Interviewer: The target is a bacterial HTH cro/C1-type domain-containing protein: MSSEKDHRIVCTLDAVLAARGMTLTELSERTGLTMANLSILKTGKARAVRFTTLTAICEALGCQPGDLFAID

The starting binder is a nanobody: QVQLVESGGGMVQPGGSLRLSCAASGFTFSSYLMSWVRRAPGKGPEWVSDIGFSGSYKYYADSVKGRFTISRDNAKNTLYLQMNSLKPEDTALYYCVKIRVRGGILTESWGQGTQVTVSS

Where do they meet?

Designer: On a helical surface carrying the target's Arg20, Arg30, Glu59 and Asp67, and along its loop from Gly62 to Gln64. Numbering runs sequentially along each chain, not by an antibody scheme. Every structure and outcome here comes from computation, not measurement.

Interviewer: The first trial gives the nanobody tyrosine in place of Leu33, glutamate in place of Arg100 and isoleucine in place of Val101. In which direction does that push binding?

Designer: Nowhere; predicted binding stays about level, so the starting design stands. In CDR1, Tyr33 adds hydrogen bonds to the target's Arg30 and the backbone of its Glu59 and Ala60. In CDR3, Ile101 loses valine's backbone hydrogen bond to target Gly62, and Glu100 gives up arginine's faint contacts. Gains and losses may cancel.

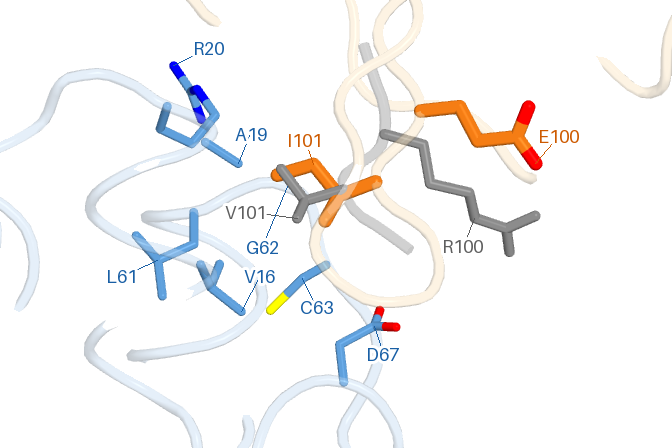
Isoleucine in place of Val101 and glutamate in place of Arg100 near target Val16, Arg20 and Gly62, with old side chains gray, new ones orange and target residues blue. Only one of the repeated predictions is pictured each time, with dashes for its possible hydrogen bonds; the text counts only contacts that most of the models share.

Interviewer: Is a variant with isoleucine in place of Leu33, histidine in place of Tyr57 and lysine in place of Arg102 an upgrade or a downgrade?

Designer: A predicted upgrade, and it becomes the best design so far. Ile33 rests on target Gly62 as leucine did, His57 keeps target Glu59 but loses Ala56, and Lys102, like arginine, only grazes target Asp67. The nanobody's Trp47 gains contact with target Arg30, while its Ser54 loses a hydrogen bond to target Glu59. These contacts don't clearly explain the gain.

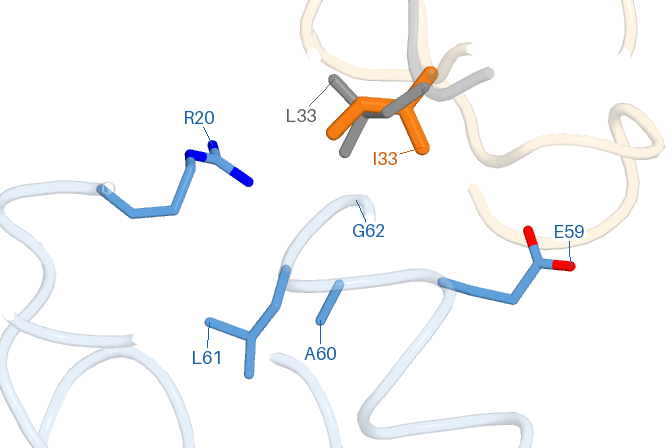
Isoleucine in place of Leu33, near target Glu59 and Gly62.

Interviewer: What is the expected effect of alanine in place of Asp50, tryptophan in place of Tyr59 and valine in place of Ile99?

Designer: They are expected to diminish binding greatly, and no reliable complex emerges. Alanine cannot make Asp50's salt bridges with the target's Arg20 and Arg30. Tryptophan may crowd the spot where Tyr59 lies against target Arg30 and Ala60, and valine shortens a side chain touching target Arg20. Any of these could contribute.

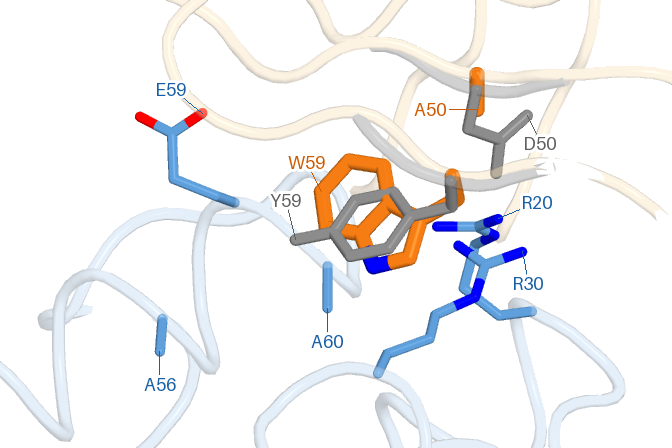
Tryptophan in place of Tyr59 and alanine in place of Asp50, overlaid on the earlier pose near target Arg20, Arg30 and Ala60.

Interviewer: Should I expect asparagine in place of Ile33, tyrosine in place of His57 and tryptophan in place of Leu106 to leave binding intact, or change it?

Designer: Change it, much for the worse, by prediction. The variant cannot be placed with confidence. Asparagine brings a polar amide to where Ile33 meets target Gly62, and tryptophan may be too large for Leu106's position against target Ala19. The tyrosine's share cannot be separated here.

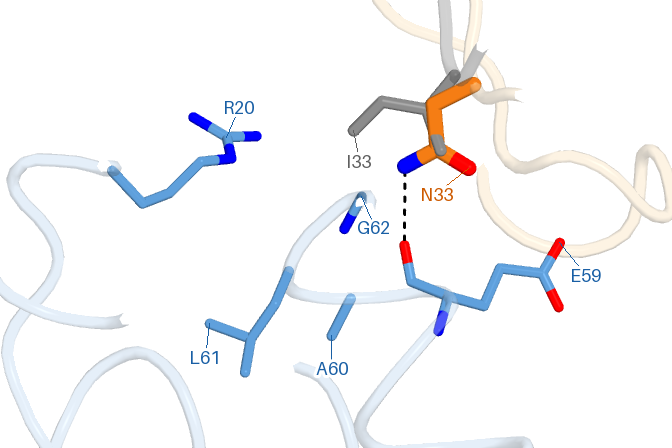
Asparagine in place of Ile33, near target Ala60 and Gly62.

Interviewer: Which way does leucine in place of Ile33, alone, push binding?

Designer: Downward, in the prediction, so isoleucine stays. Both isomers touch target Gly62, but with leucine the nanobody's Val101 loses contact with target Ala19. The different branching may shift how CDR3 settles in this design.

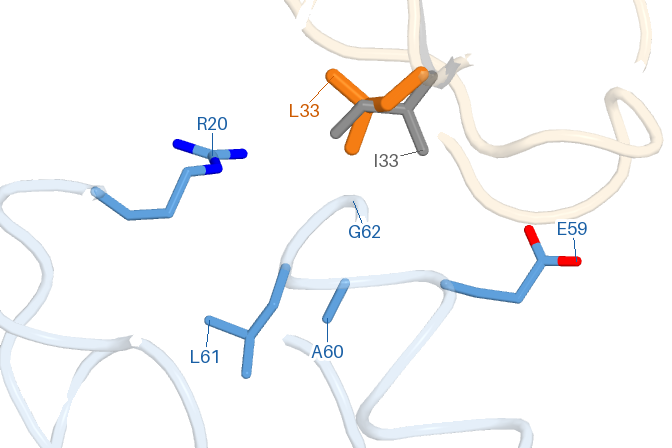
Leucine in place of Ile33, near target Arg20 and Gly62.

Interviewer: Now combine leucine in place of Ile33 with tyrosine in place of His57 and isoleucine in place of Val101. Upgrade or downgrade?

Designer: A computed downgrade. Tyr57 adds contact with target Ala56, and the nanobody's Ser54 regains its hydrogen bond to target Glu59. However, Ile101 trades target Ala19 for Cys63 and loses the backbone bond to Gly62. That loss, along with the leucine, may outweigh the gains.

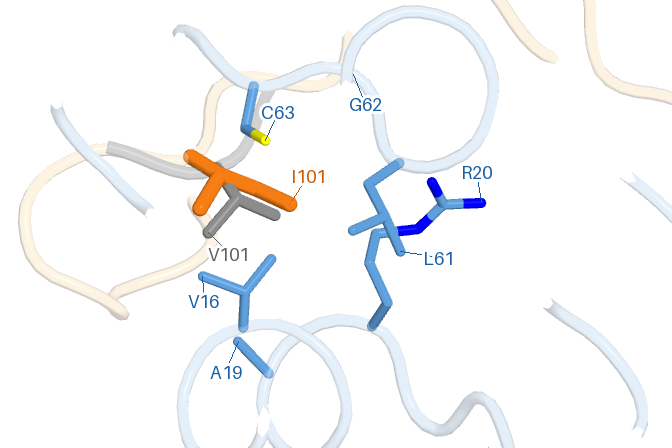
Isoleucine in place of Val101, near target Val16, Ala19, Arg20 and Gly62.

Interviewer: Briefly, what should arginine in place of Phe53, isoleucine in place of Tyr59 and tyrosine in place of Gly103 do?

Designer: They are expected to weaken binding sharply, leaving no dependable pose. Phe53 covers the target's Glu59, Gly62 and Cys63, and Tyr59 lies on its Arg30 and Ala60, so two broad rings disappear together. Tyrosine might also disturb Gly103's backbone hydrogen bond to target Asp67.

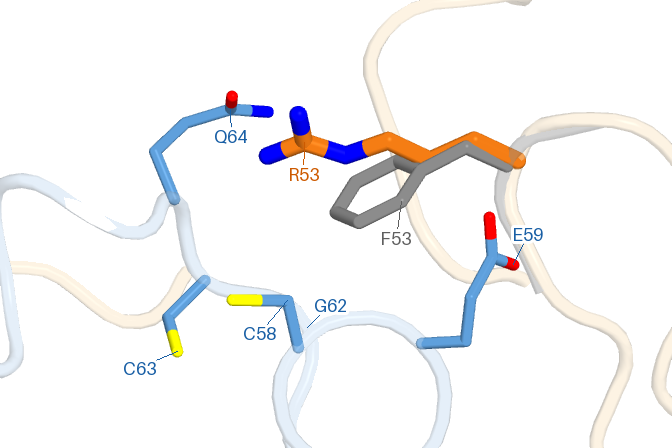
Arginine in place of Phe53, overlaid on the earlier pose near target Glu59, Gly62 and Cys63.

Interviewer: Do tyrosine in place of Ile33, tyrosine in place of His57 and arginine in place of Lys102 leave binding intact?

Designer: They change predicted binding for the worse. Tyr33 again hydrogen-bonds to the target's Arg30, Glu59 and Ala60, and Arg102 forms a salt bridge with its Asp67. Yet the nanobody's Val101 loses both target Ala19 and the backbone bond to Gly62. The added polar contacts apparently don't compensate for a less well seated valine.

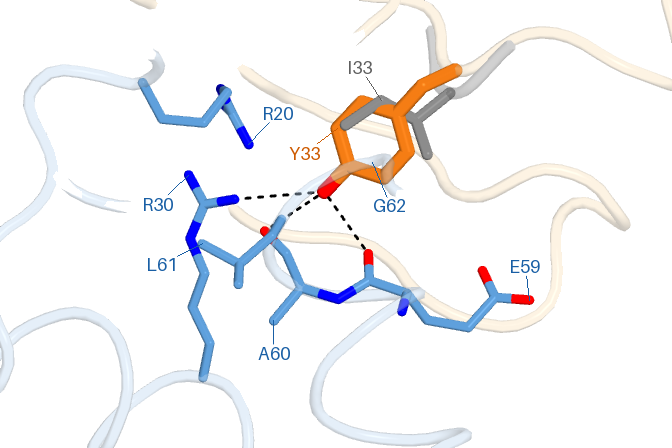
Tyrosine in place of Ile33, near target Arg30, Glu59 and Ala60.

Interviewer: In which direction does alanine in place of Gly52 move binding?

Designer: Steeply downward, as modelled, with no trustworthy complex. Gly52 in CDR2 only brushes target Glu59, so its contacts don't explain this. There may be no room for a methyl group, or the loop may need a backbone shape that glycine adopts most easily.

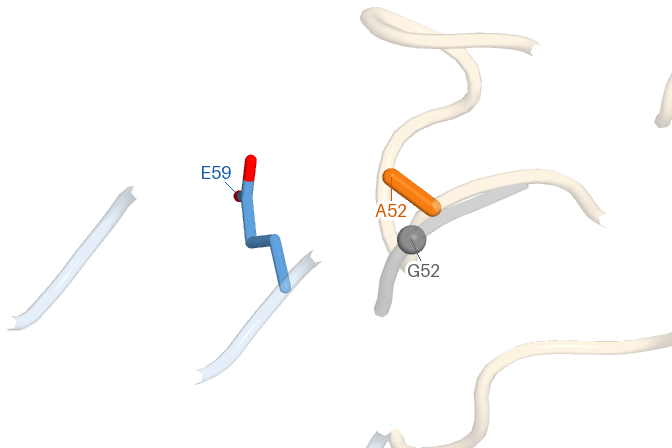
Alanine in place of Gly52, beside target Glu59.

Interviewer: Is methionine in place of Val101 an upgrade or a downgrade?

Designer: A large predicted downgrade, with the pose left uncertain. Valine nestles among the target's Val16, Ala19 and Arg20 while its backbone pairs with that of target Gly62. Methionine is also hydrophobic, but longer and more flexible, which suggests that shape matters here.

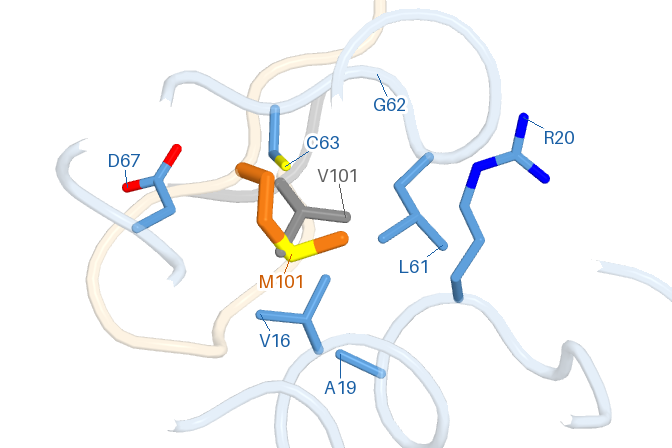
Methionine in place of Val101, near target Val16, Ala19 and Arg20.

Interviewer: What is the expected effect of tyrosine in place of His57 by itself?

Designer: It is expected to enhance binding, and this becomes the best design so far. Histidine touches only the target's Glu59, whereas tyrosine also reaches its Thr55 and Ala56. The larger ring probably covers that helix better. The earlier combinations containing this mutation therefore likely suffer from their other changes.

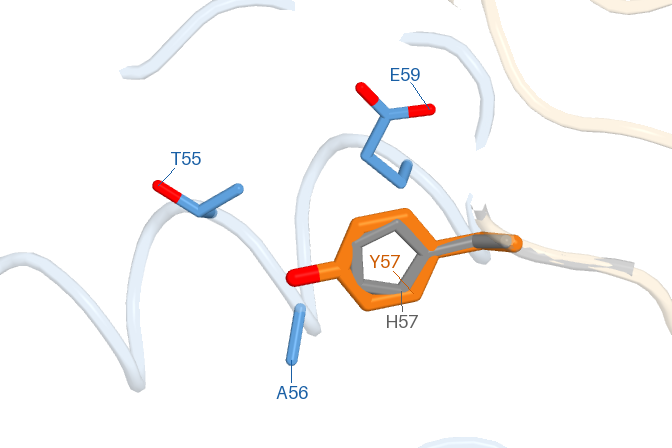
Tyrosine in place of His57, near target Thr55, Ala56 and Glu59.

Interviewer: Should leucine in place of Ile33, serine in place of Ile99 and lysine in place of Gly103 preserve binding or change it?

Designer: Change it for the better, in the prediction, and all three join the best design so far. Ser99 hydrogen-bonds to target Arg20, which isoleucine merely leaned on. Lys103 keeps the backbone bond to target Asp67, and Leu33 still meets target Gly62. Elsewhere in the nanobody, Ser54 gains hydrogen bonds to target Glu59 and Leu106 reaches target Arg20, though Asp50 loses its salt bridge to that arginine and Trp47 leaves target Arg30. Leucine alone was unfavorable earlier, so serine or lysine may be responsible, but neither is isolated.

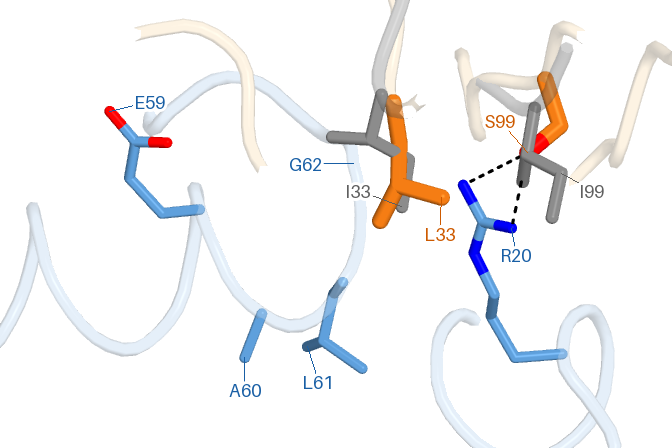
Leucine in place of Ile33 and serine in place of Ile99, near target Arg20 and Gly62.

Interviewer: Where do isoleucine in place of Ser99, arginine in place of Lys102 and leucine in place of Glu108 push binding?

Designer: Far downward, by prediction, with no credible pose. Isoleucine removes serine's hydrogen bond to target Arg20. But Ile99 and Arg102 both occur in the starting design, and Glu108 has no stable contact with the target, so contacts hardly explain so large a drop. Replacing the glutamate might alter CDR3's shape.

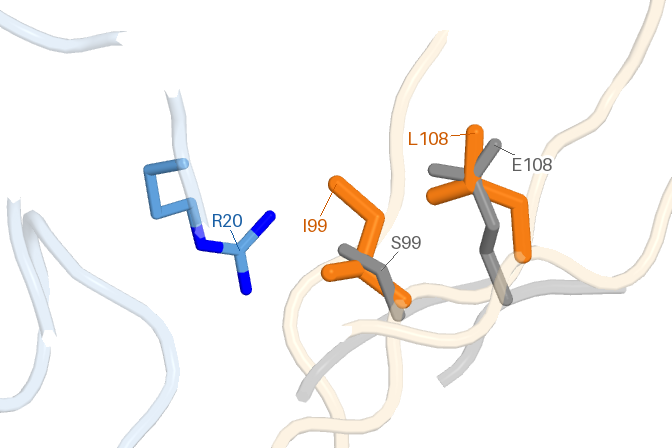
Isoleucine in place of Ser99 and leucine in place of Glu108, overlaid on the earlier pose near target Arg20.

Interviewer: And aspartate in place of Val101: upgrade or downgrade?

Designer: A severe computed downgrade, and the complex cannot be modelled reliably. Target Arg20 might look like a partner for an acid, but valine also sits against the target's nonpolar Val16 and Ala19. Burying a charge there is probably costly.

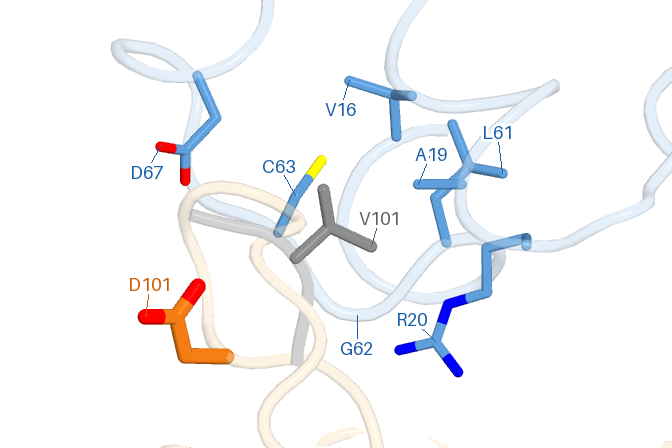
Aspartate in place of Val101, overlaid on the earlier pose near target Val16, Ala19 and Arg20.

Interviewer: What should I expect from arginine in place of Gly52, arginine in place of Tyr59 and glutamine in place of Leu106?

Designer: Much weaker predicted binding, with no settled pose. Arg52 occupies a position where even alanine fares badly, Arg59 brings positive charge toward target Arg30, and glutamine makes Leu106's contact with target Ala19 and Arg20 polar. Each is a plausible cause.

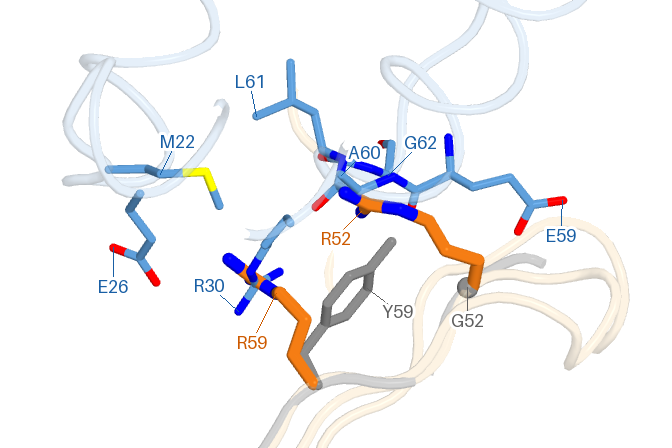
Arginine in place of both Tyr59 and Gly52, overlaid on the earlier pose near target Arg30, Glu59 and Ala60.

Interviewer: Would threonine in place of Asp50, isoleucine in place of Ser54 and asparagine in place of Arg100 leave binding intact?

Designer: They are predicted to change it greatly for the worse, and no convincing complex results. Threonine lacks the charge for Asp50's salt bridge to target Arg30, and isoleucine lacks the hydroxyl Ser54 offers target Glu59. Arg100 only skims the target, though its role cannot be excluded.

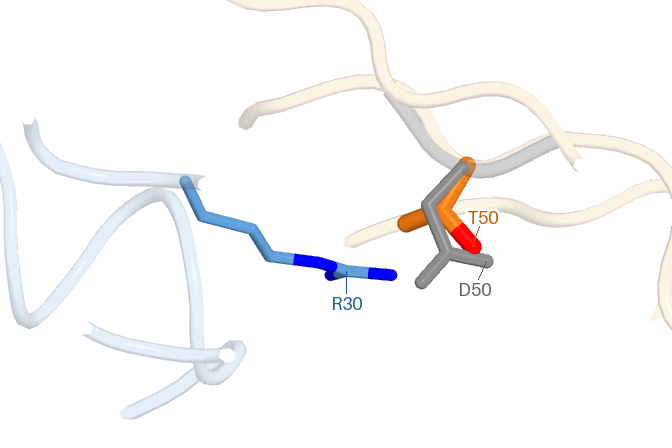
Threonine in place of Asp50, overlaid on the earlier pose beside target Arg30.

Interviewer: Which design is best overall?

Designer: The one from the twelfth trial: QVQLVESGGGMVQPGGSLRLSCAASGFTFSSYLMSWVRRAPGKGPEWVSDIGFSGSYKYYADSVKGRFTISRDNAKNTLYLQMNSLKPEDTALYYCVKSRVKKGILTESWGQGTQVTVSS

It differs from the start by serine in place of Ile99, lysine in place of Arg102 and lysine in place of Gly103. Its predicted binding is far better, and its interface is modelled with confidence.

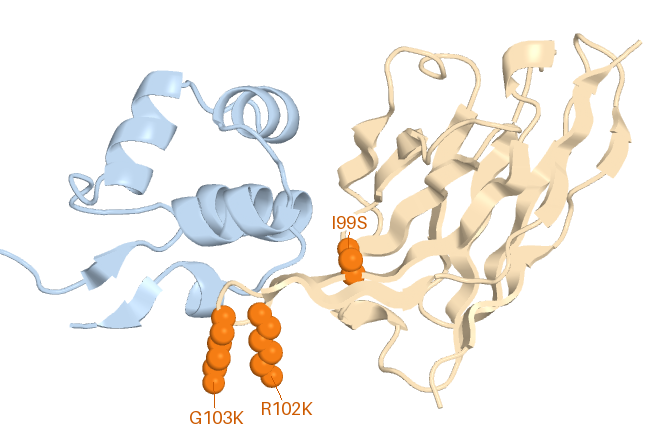
The whole final complex, with the target pale blue, the nanobody pale orange and side chains that differ from the start as orange spheres.

Interviewer: What does this target want from a binder?

Designer: The predictions favor a compact hydrophobic valine at nanobody position 101, seated against the target's Val16, Ala19 and Arg20 and bonded backbone to backbone with its Gly62. Around it, the best design has Ser99 hydrogen-bonding to target Arg20, Leu106 against target Ala19 and Arg20, and the backbone of position 103 bonded to target Asp67. Position 33 suits an aliphatic residue: isoleucine wins the direct comparison, although the best design carries leucine.

In CDR2, they favor aromatic rings at 53, 57 and 59 over the target's helices and loop, with tyrosine preferred to histidine at 57. They also favor glycine at 52, an acid at 50 facing target Arg30 and a small hydrogen-bond donor at 54 facing target Glu59. Single mutations support the preferences at 33, 52, 57 and 101, while the rest are inferred from contacts and combined changes.

The predictions argue against adding a side chain at 52, putting extra length or negative charge at 101, and gaining polar contacts at the cost of that valine's fit.